# A minibinder at the arginine site of a GFA family protein

An arginine on one of the target's strands meets this binder in several ways at once: it forms a salt bridge, hydrogen-bonds to the binder's backbone and lies against an aromatic ring. The target is a GFA family protein from Alphaproteobacteria, and the binder is a helical minibinder of 88 residues.

Target sequence: MIQASCHCGAVRMEIDQAPPQVTDCNCGLCHKLGVLWAYYQQPQVRMTGETVAYMQGDRTLTSHHCPTCGCTTHWQTLNPKSQRMAVNARLMPPELLAGMTVEKLDGAHDFEVLGHYAFGTLPTG

Starting binder: MLEEIERRIDKKVEKGFERVKKRGEPIALFSLFDDVLYDIVYEIDPELADKFAGTSIPYFFENSGELAKELEKIFRRLFRKFRKRMEQ

Co-folded model of the target and the binder:
Amino acid sequence: MIQASCHCGAVRMEIDQAPPQVTDCNCGLCHKLGVLWAYYQQPQVRMTGETVAYMQGDRTLTSHHCPTCGCTTHWQTLNPKSQRMAVNARLMPPELLAGMTVEKLDGAHDFEVLGHYAFGTLPTG
Amino acid sequence: MLEEIERRIDKKVEKGFERVKKRGEPIALFSLFDDVLYDIVYEIDPELADKFAGTSIPYFFENSGELAKELEKIFRRLFRKFRKRMEQ
């Protein structure tokens, strides 16, 4: 069970479990937001608080942010058959993210995995 | 069965492609594939669709068994095809 929130606390999330990894996408929007995505089925994430939706990816999904402090909170599919969503993993406790595998994704071009790295770790020494 | 799956994905992506082409951004094409792949995986195996929903697509392809690896081959082939058409 993970607790995550925006900076001001108005938007809170209770999440069933840590993700196996997070995604660092370089598409135009994700680059400007500075987010890391953790994917979940919608029932795995229980949210409280209001968010503002921004349409991205043309009519297939929305990204959301806290209207008070501006933190990006999640994106959500608009496909009514799908339970896909993603949480901004940067809203999770920093100790959870330390050492987490980050999938570097080239969403700006051909949607290839460019590699993996460990989040927030410094070289030994 | 894999040939039929590829044909169904191709047709579904084709239906949404003109809107994606007008956007001109590769992420729009990916978003269309995300929707189509979810629908197709759900029709094959709803439990596999649950795994798809809870992961990034590349993670799903690598970690969700033999069918997911075959779906990756289909995805890469079709994504390349439609990606080229966006650049025309």

All structures and binding effects here are computed, and none has been checked by experiment. Each mutant carries one swap in the binder and is compared with the template, the best design so far. A swap carries forward only if it improves on that template.

## The binder's loop and flanking helices

Q: The binder's loop residue Ser56 rests on the target's Tyr39 and hydrogen-bonds to Glu103. Will the target be bound less tightly after S56N?

A: Yes, less tightly, the model predicts. Asn56 keeps both contacts and adds a hydrogen bond to the target's Thr23, while the binder's Arg23 leaves the target's Asp58. The larger amide may fit less comfortably than serine.

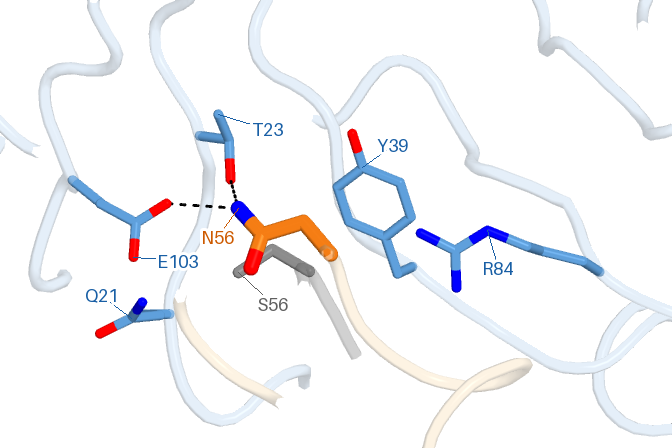
S56N near the target's Thr23, Tyr39 and Glu103, with the old side chain gray, the new one orange and target residues blue. In every panel, a dashed line is a polar contact in that particular model; the text goes by what most predictions agree on, which may be fewer bonds.

Q: On helix 2, Asp39 hydrogen-bonds to the target's Asn79 and forms a salt bridge with Lys81. Would D39N likely compromise the binder's hold?

A: Unlikely; the predicted hold stays about the same. Asn39 keeps the hydrogen bond but loses the salt bridge. That charge pair may be worth little, or new contacts from the binder's Arg23 and Arg76 may compensate.

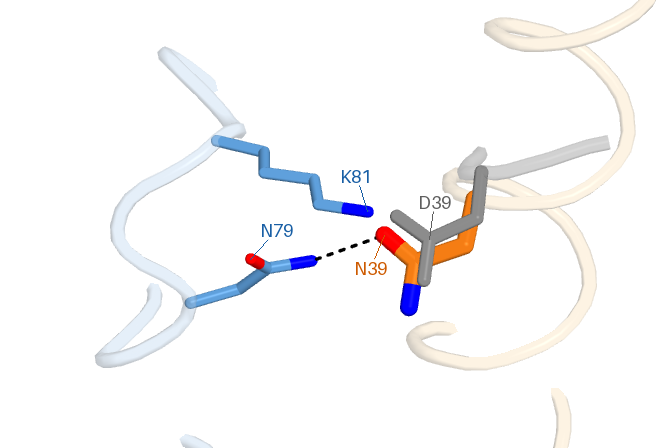
D39N beside the target's Asn79 and Lys81.

Q: Nearby, Asp35 leans against the target's Asn79. If D35S were adopted, would it be worth keeping?

A: Not especially; computed binding barely changes. Ser35 hydrogen-bonds to Asn79 through both side chain and backbone, but such bonds may simply replace ones made with water.

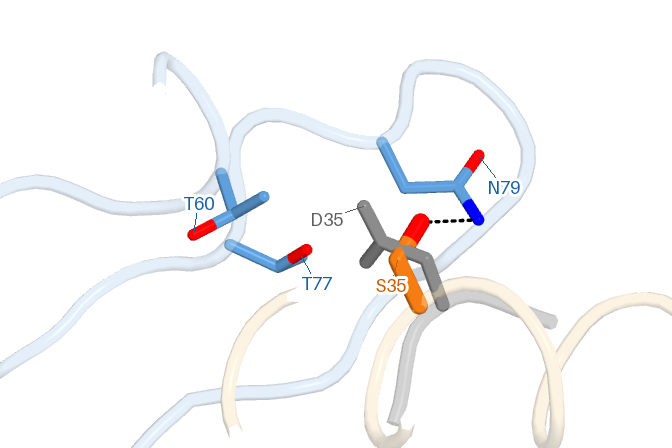
D35S with the target's Thr60, Thr77 and Asn79.

Q: Tyr59, on helix 4, covers the target's Pro20 and Gln21. Will Y59W loosen binding?

A: No, it is predicted to be about equally tight. Tryptophan covers the same residues, so either ring seems to serve.

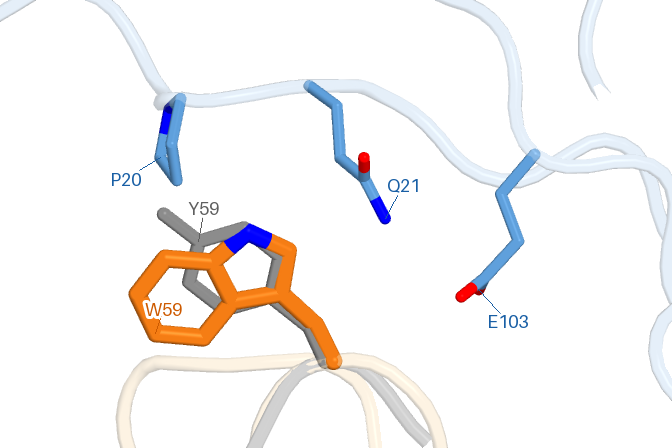
Y59W at the target's Pro20 and Gln21.

## Helix 2 and the loop after helix 3

Q: The binder's Ile27 sits against the target's Cys27 and Phe111. Would I27E likely compromise the hold?

A: Unlikely; the modelled hold tightens, and this mutant becomes the template. Glu27 gives up Phe111, stays against Cys27 and hydrogen-bonds to the backbone of the target's Leu29. A carboxylate can accept a bond from a backbone NH, which isoleucine's side chain cannot, and this plausibly explains the gain. The binder's Val20 and Leu32 also replace Arg23 against the target's Asp58.

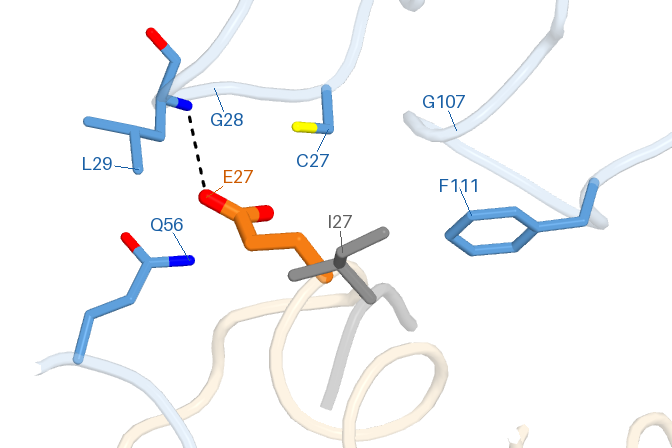
I27E among the target's Cys27, Gly28, Leu29 and Phe111.

Q: In this template, Asp35 touches the target's Thr60 and Asn79 and hydrogen-bonds to the latter. Is D35S worth keeping here?

A: Not especially; predicted binding hardly moves. Serine retains both partners and adds a backbone hydrogen bond to Asn79, while the binder's Asp39 loses its salt bridge to Lys81. The small changes may cancel.

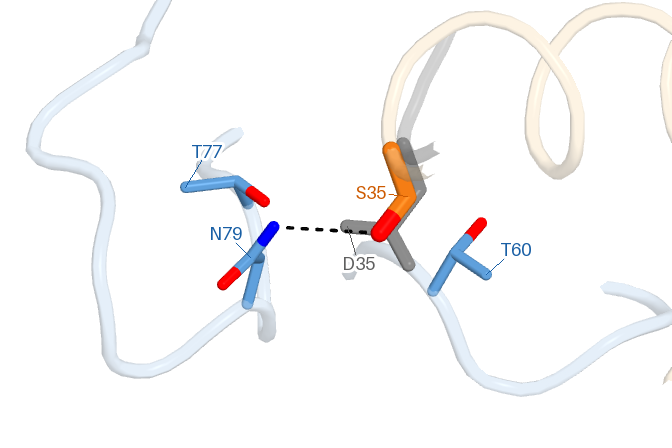
D35S in the Glu27 template, near the target's Thr60 and Asn79.

Q: Pro26, early in helix 2, contacts the target's Ala108. Will the target be bound less tightly after P26V?

A: No, about as tightly in the model. Valine supplies a similar small nonpolar surface to Ala108. The binder's Arg19 also comes near the target's Arg59, a meeting of like charges with no evident net cost.

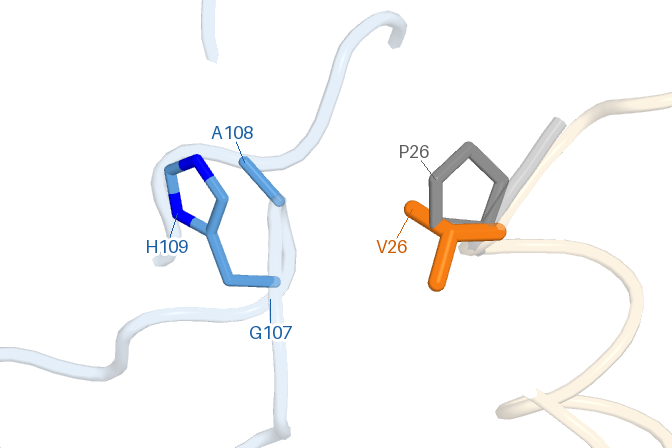
P26V beside the target's Gly107, Ala108 and His109.

Q: The loop residue Thr55 hydrogen-bonds through its backbone to the target's Arg84. Would T55S weaken the hold?

A: Unlikely; the computed hold is much the same. Serine keeps the backbone bond, which presumably has no need of threonine's methyl group.

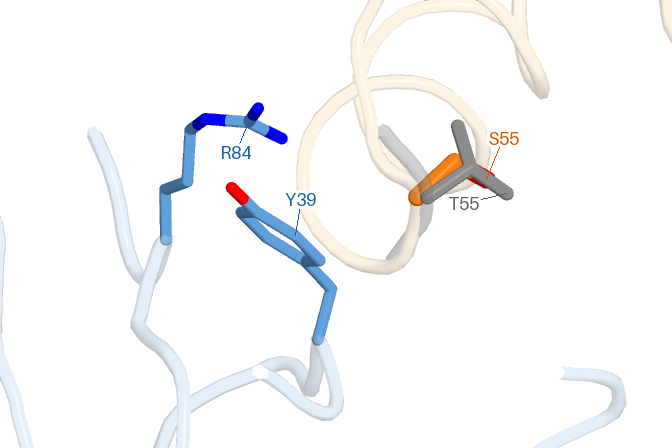
T55S near the target's Tyr39 and Arg84.

Q: Ser31, on helix 2, makes a backbone hydrogen bond to the target's Thr60. Would S31M be worth keeping?

A: Not especially; little change in binding is expected. Methionine reaches the target's Leu61, but the Thr60 bond disappears, apparently an even trade of polar for nonpolar contact.

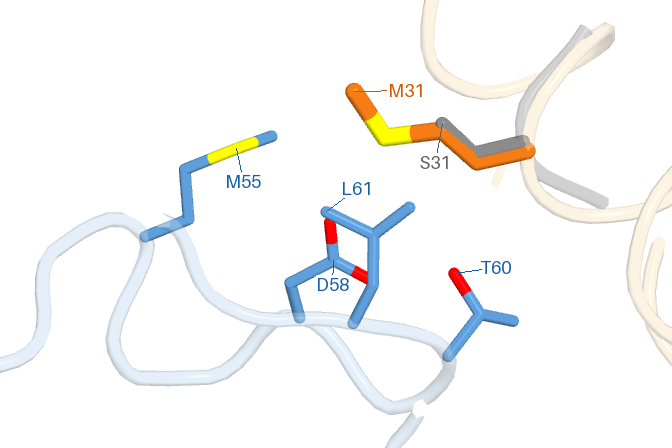
S31M with the target's Asp58, Thr60 and Leu61.

Q: The binder's Glu27 touches the target's Cys27 and bonds to the Leu29 backbone. Will binding be less tight after E27N?

A: Yes, less tight by prediction. Asparagine still touches Cys27 but loses the hydrogen bond. Being shorter and uncharged, it probably lacks the reach or the attraction, so polarity alone seems insufficient.

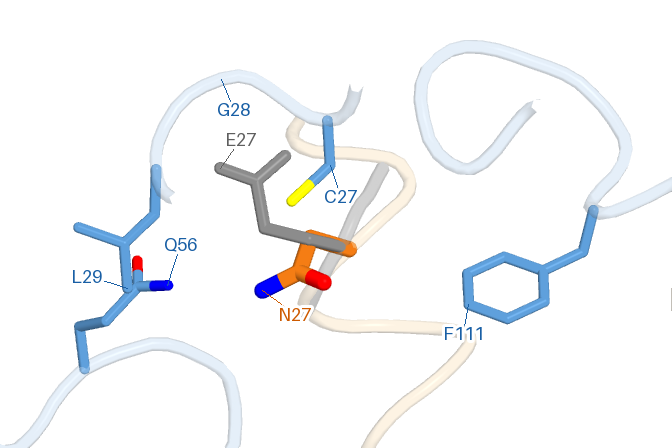
E27N facing the target's Cys27, Gly28 and Leu29.

Q: Would P26T, replacing the proline against the target's Ala108, compromise the hold?

A: Unlikely; the modelled hold stays about level. Threonine only grazes the target's Gly107, Ala108, His109 and Phe111. As with valine, the result suggests this position contributes little.

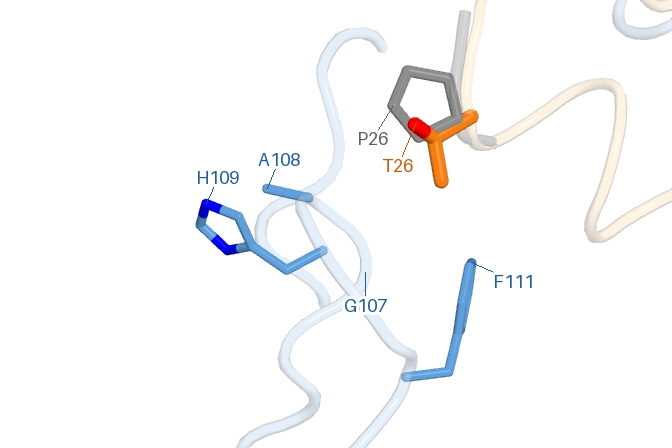
P26T alongside the target's Gly107, Ala108, His109 and Phe111.

## Helix 3 and the target's strands

Q: The binder's Phe52 lies against the target's Arg84 and hydrogen-bonds to it through the backbone. If F52D were adopted, would it be worth keeping?

A: No, predicted binding falls sharply. Asp52 keeps the backbone bond and gains a salt bridge to Arg84, but the ring's packing is gone, as is a backbone bond from the binder's Ala53 to that arginine. An aromatic face suits arginine's flat, charged tip and may also support the binder's own fold. The new charge pair apparently cannot make up for it.

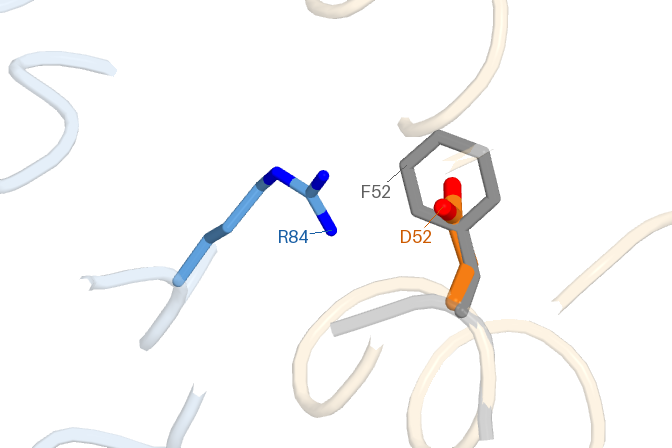
F52D at the target's Arg84.

Q: Gly54 makes only glancing contact with the target's Tyr39, Tyr40, Gln41 and Arg84. Will G54S leave the target less tightly bound?

A: No, the computed binding is about equal. Serine settles against Tyr40, so there seems to be room for a small side chain, though little reward.

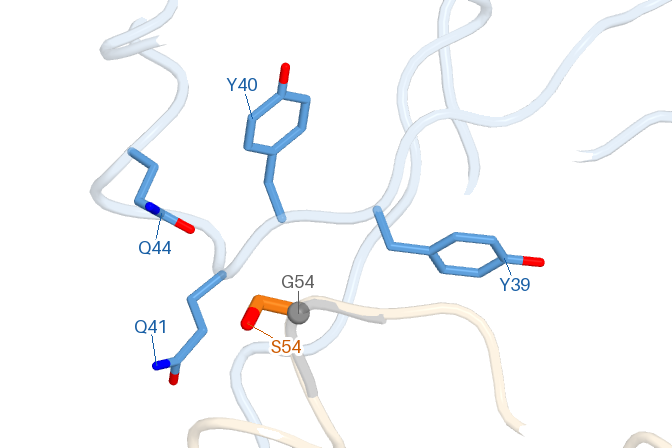
G54S near the target's Tyr39, Tyr40 and Gln41.

## Along helix 2 and across to helix 3

Q: Leu32 touches the target's Asp58 and makes a backbone hydrogen bond to it. Would L32F compromise the hold?

A: Unlikely; the predicted hold is similar. Phenylalanine loses both contacts and merely brushes the target's Thr60, suggesting that this link to Asp58 is dispensable.

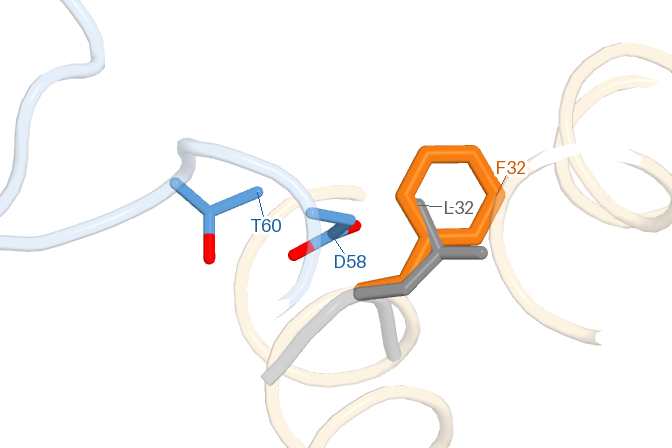
L32F beside the target's Asp58 and Thr60.

Q: Is E27M, replacing the glutamate that contacts the target's Cys27 and Leu29 backbone, worth keeping?

A: No, modelled binding declines. Methionine has comparable length and still touches Cys27, but makes no bond to Leu29. Reach without a good hydrogen-bond acceptor appears inadequate.

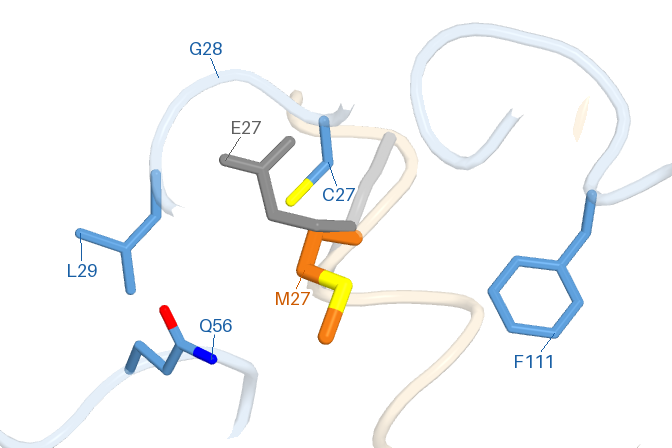
E27M facing the target's Cys27, Gly28 and Leu29.

Q: The binder's Phe30 rests on the target's Phe111. Will the target be bound less tightly after F30Y?

A: No, more tightly, the model predicts, and this mutant becomes the template. Tyr30 keeps Phe111 and also reaches the target's Leu105, while the binder's Ser31 gains hydrogen bonds to the target's Gln56 and Asp58. The new hydroxyl makes no evident hydrogen bond to the target, so the benefit may come from fuller packing or a slight resettling of the helix.

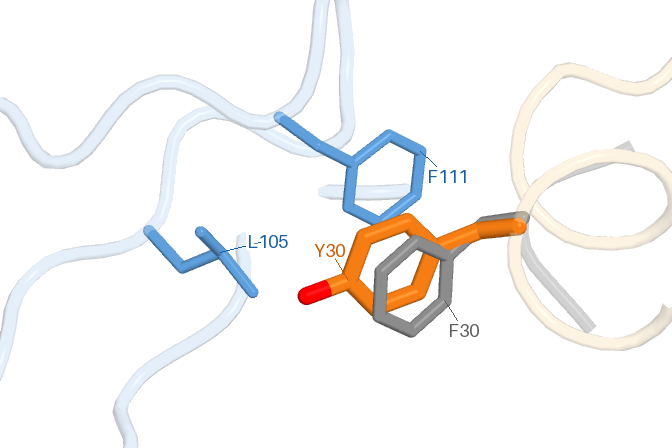
F30Y against the target's Leu105 and Phe111.

Q: Glu27 now bonds to the backbone of both Gly28 and Leu29 on the target, while touching Cys27. Would E27A compromise the hold?

A: Yes, the predicted hold weakens. Alanine touches Cys27 and Phe111, much as isoleucine did, but its methyl cannot make the backbone bonds, which is the likeliest cause. The binder's Ser31 also loses its bonds to Gln56 and Asp58.

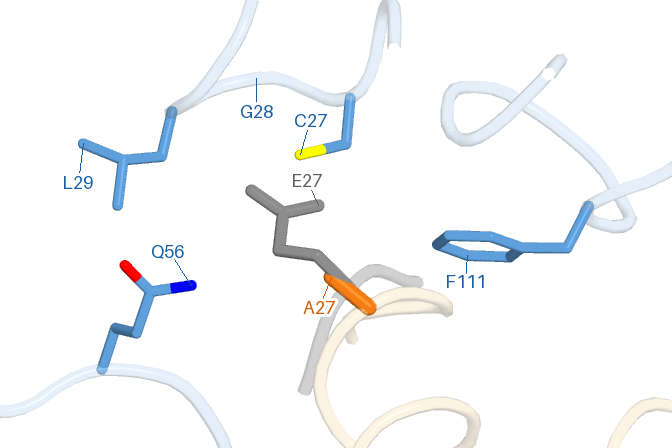
E27A among the target's Cys27, Gly28, Leu29 and Phe111.

Q: With Tyr30 in place, Asp35 touches the target's Thr60 and hydrogen-bonds to Asn79. Is D35S worth keeping in this setting?

A: Not especially; computed binding again barely changes. Serine keeps both contacts and adds a backbone bond to Asn79. Ser31's bonds to the target's Gln56 and Asp58 vanish here too, hinting that they are not decisive.

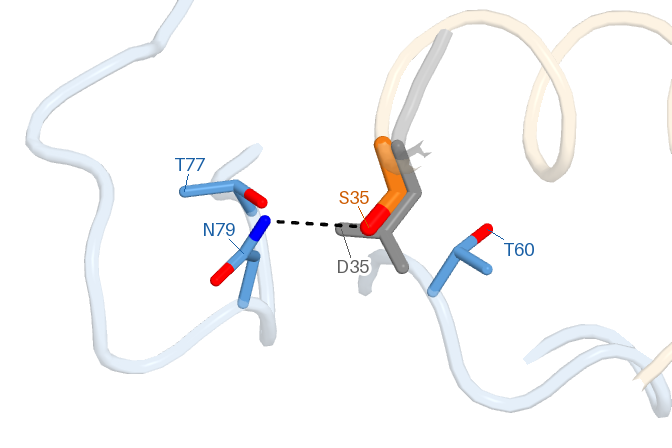
D35S in the Tyr30 template, near the target's Thr60 and Asn79.

Q: Will G54A, at the glycine skimming the target's Tyr39, Tyr40, Gln41 and Arg84, loosen binding?

A: No, it is expected to be about equally tight. Alanine meets Tyr40, as serine did. Any gain may be offset elsewhere, since the binder's Asp50 loses its backbone bond to Gln41 and Arg76 its salt bridge to Glu112.

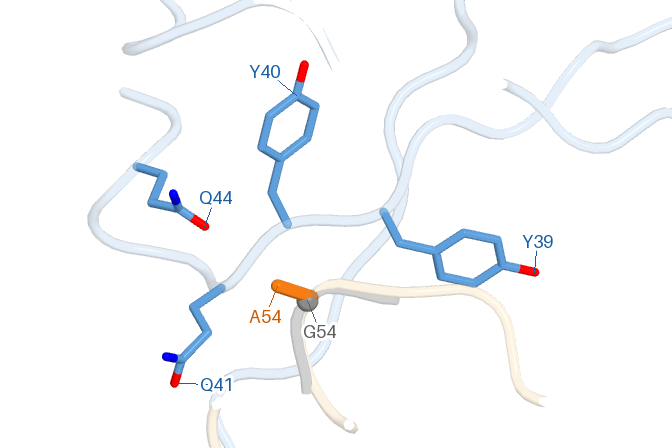
G54A near the target's Tyr39, Tyr40 and Gln41.

## The whole interface

The best design is I27E/F30Y. It is predicted to bind far better than the starting binder, and its interface is modelled with confidence.

Final binder: MLEEIERRIDKKVEKGFERVKKRGEPEALYSLFDDVLYDIVYEIDPELADKFAGTSIPYFFENSGELAKELEKIFRRLFRKFRKRMEQ

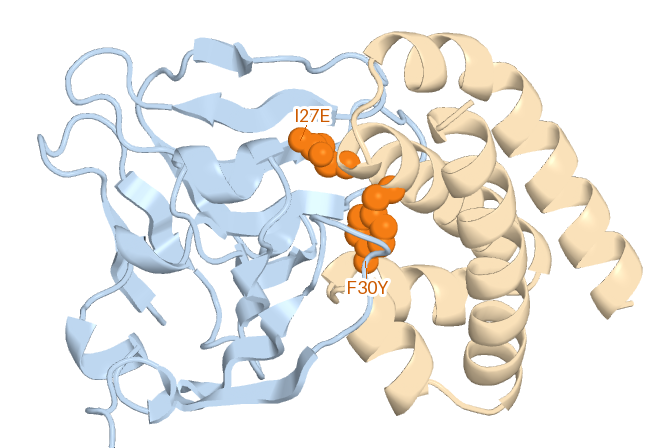
The final complex, with the target pale blue, the binder pale orange and side chains that differ from the start shown as orange spheres.

The predictions favor a binder built around positions 27, 30 and 52. Position 27 wants glutamate, whose length and carboxylate appear to suit the backbone of the target's Gly28 and Leu29. Position 30 does better with tyrosine than phenylalanine, spanning Leu105 and Phe111. Position 52 should keep its aromatic ring against Arg84, and nearby position 56 prefers serine to asparagine beside Tyr39 and Glu103.

The binder's Asp34 on Arg84, Tyr38 on Lys81 and Ser82, and Phe79 on Asp110 and Phe111 persist in the final model, but their value is untested. Positions 26, 31, 32, 35, 39, 54, 55 and 59 tolerate the swaps tried without predicted gain.

The models argue against isoleucine, asparagine, methionine or alanine at 27, and most strongly against trading Phe52 for aspartate. On this target, an added hydrogen bond or salt bridge looks like a poor bargain when it displaces a side chain that already fits.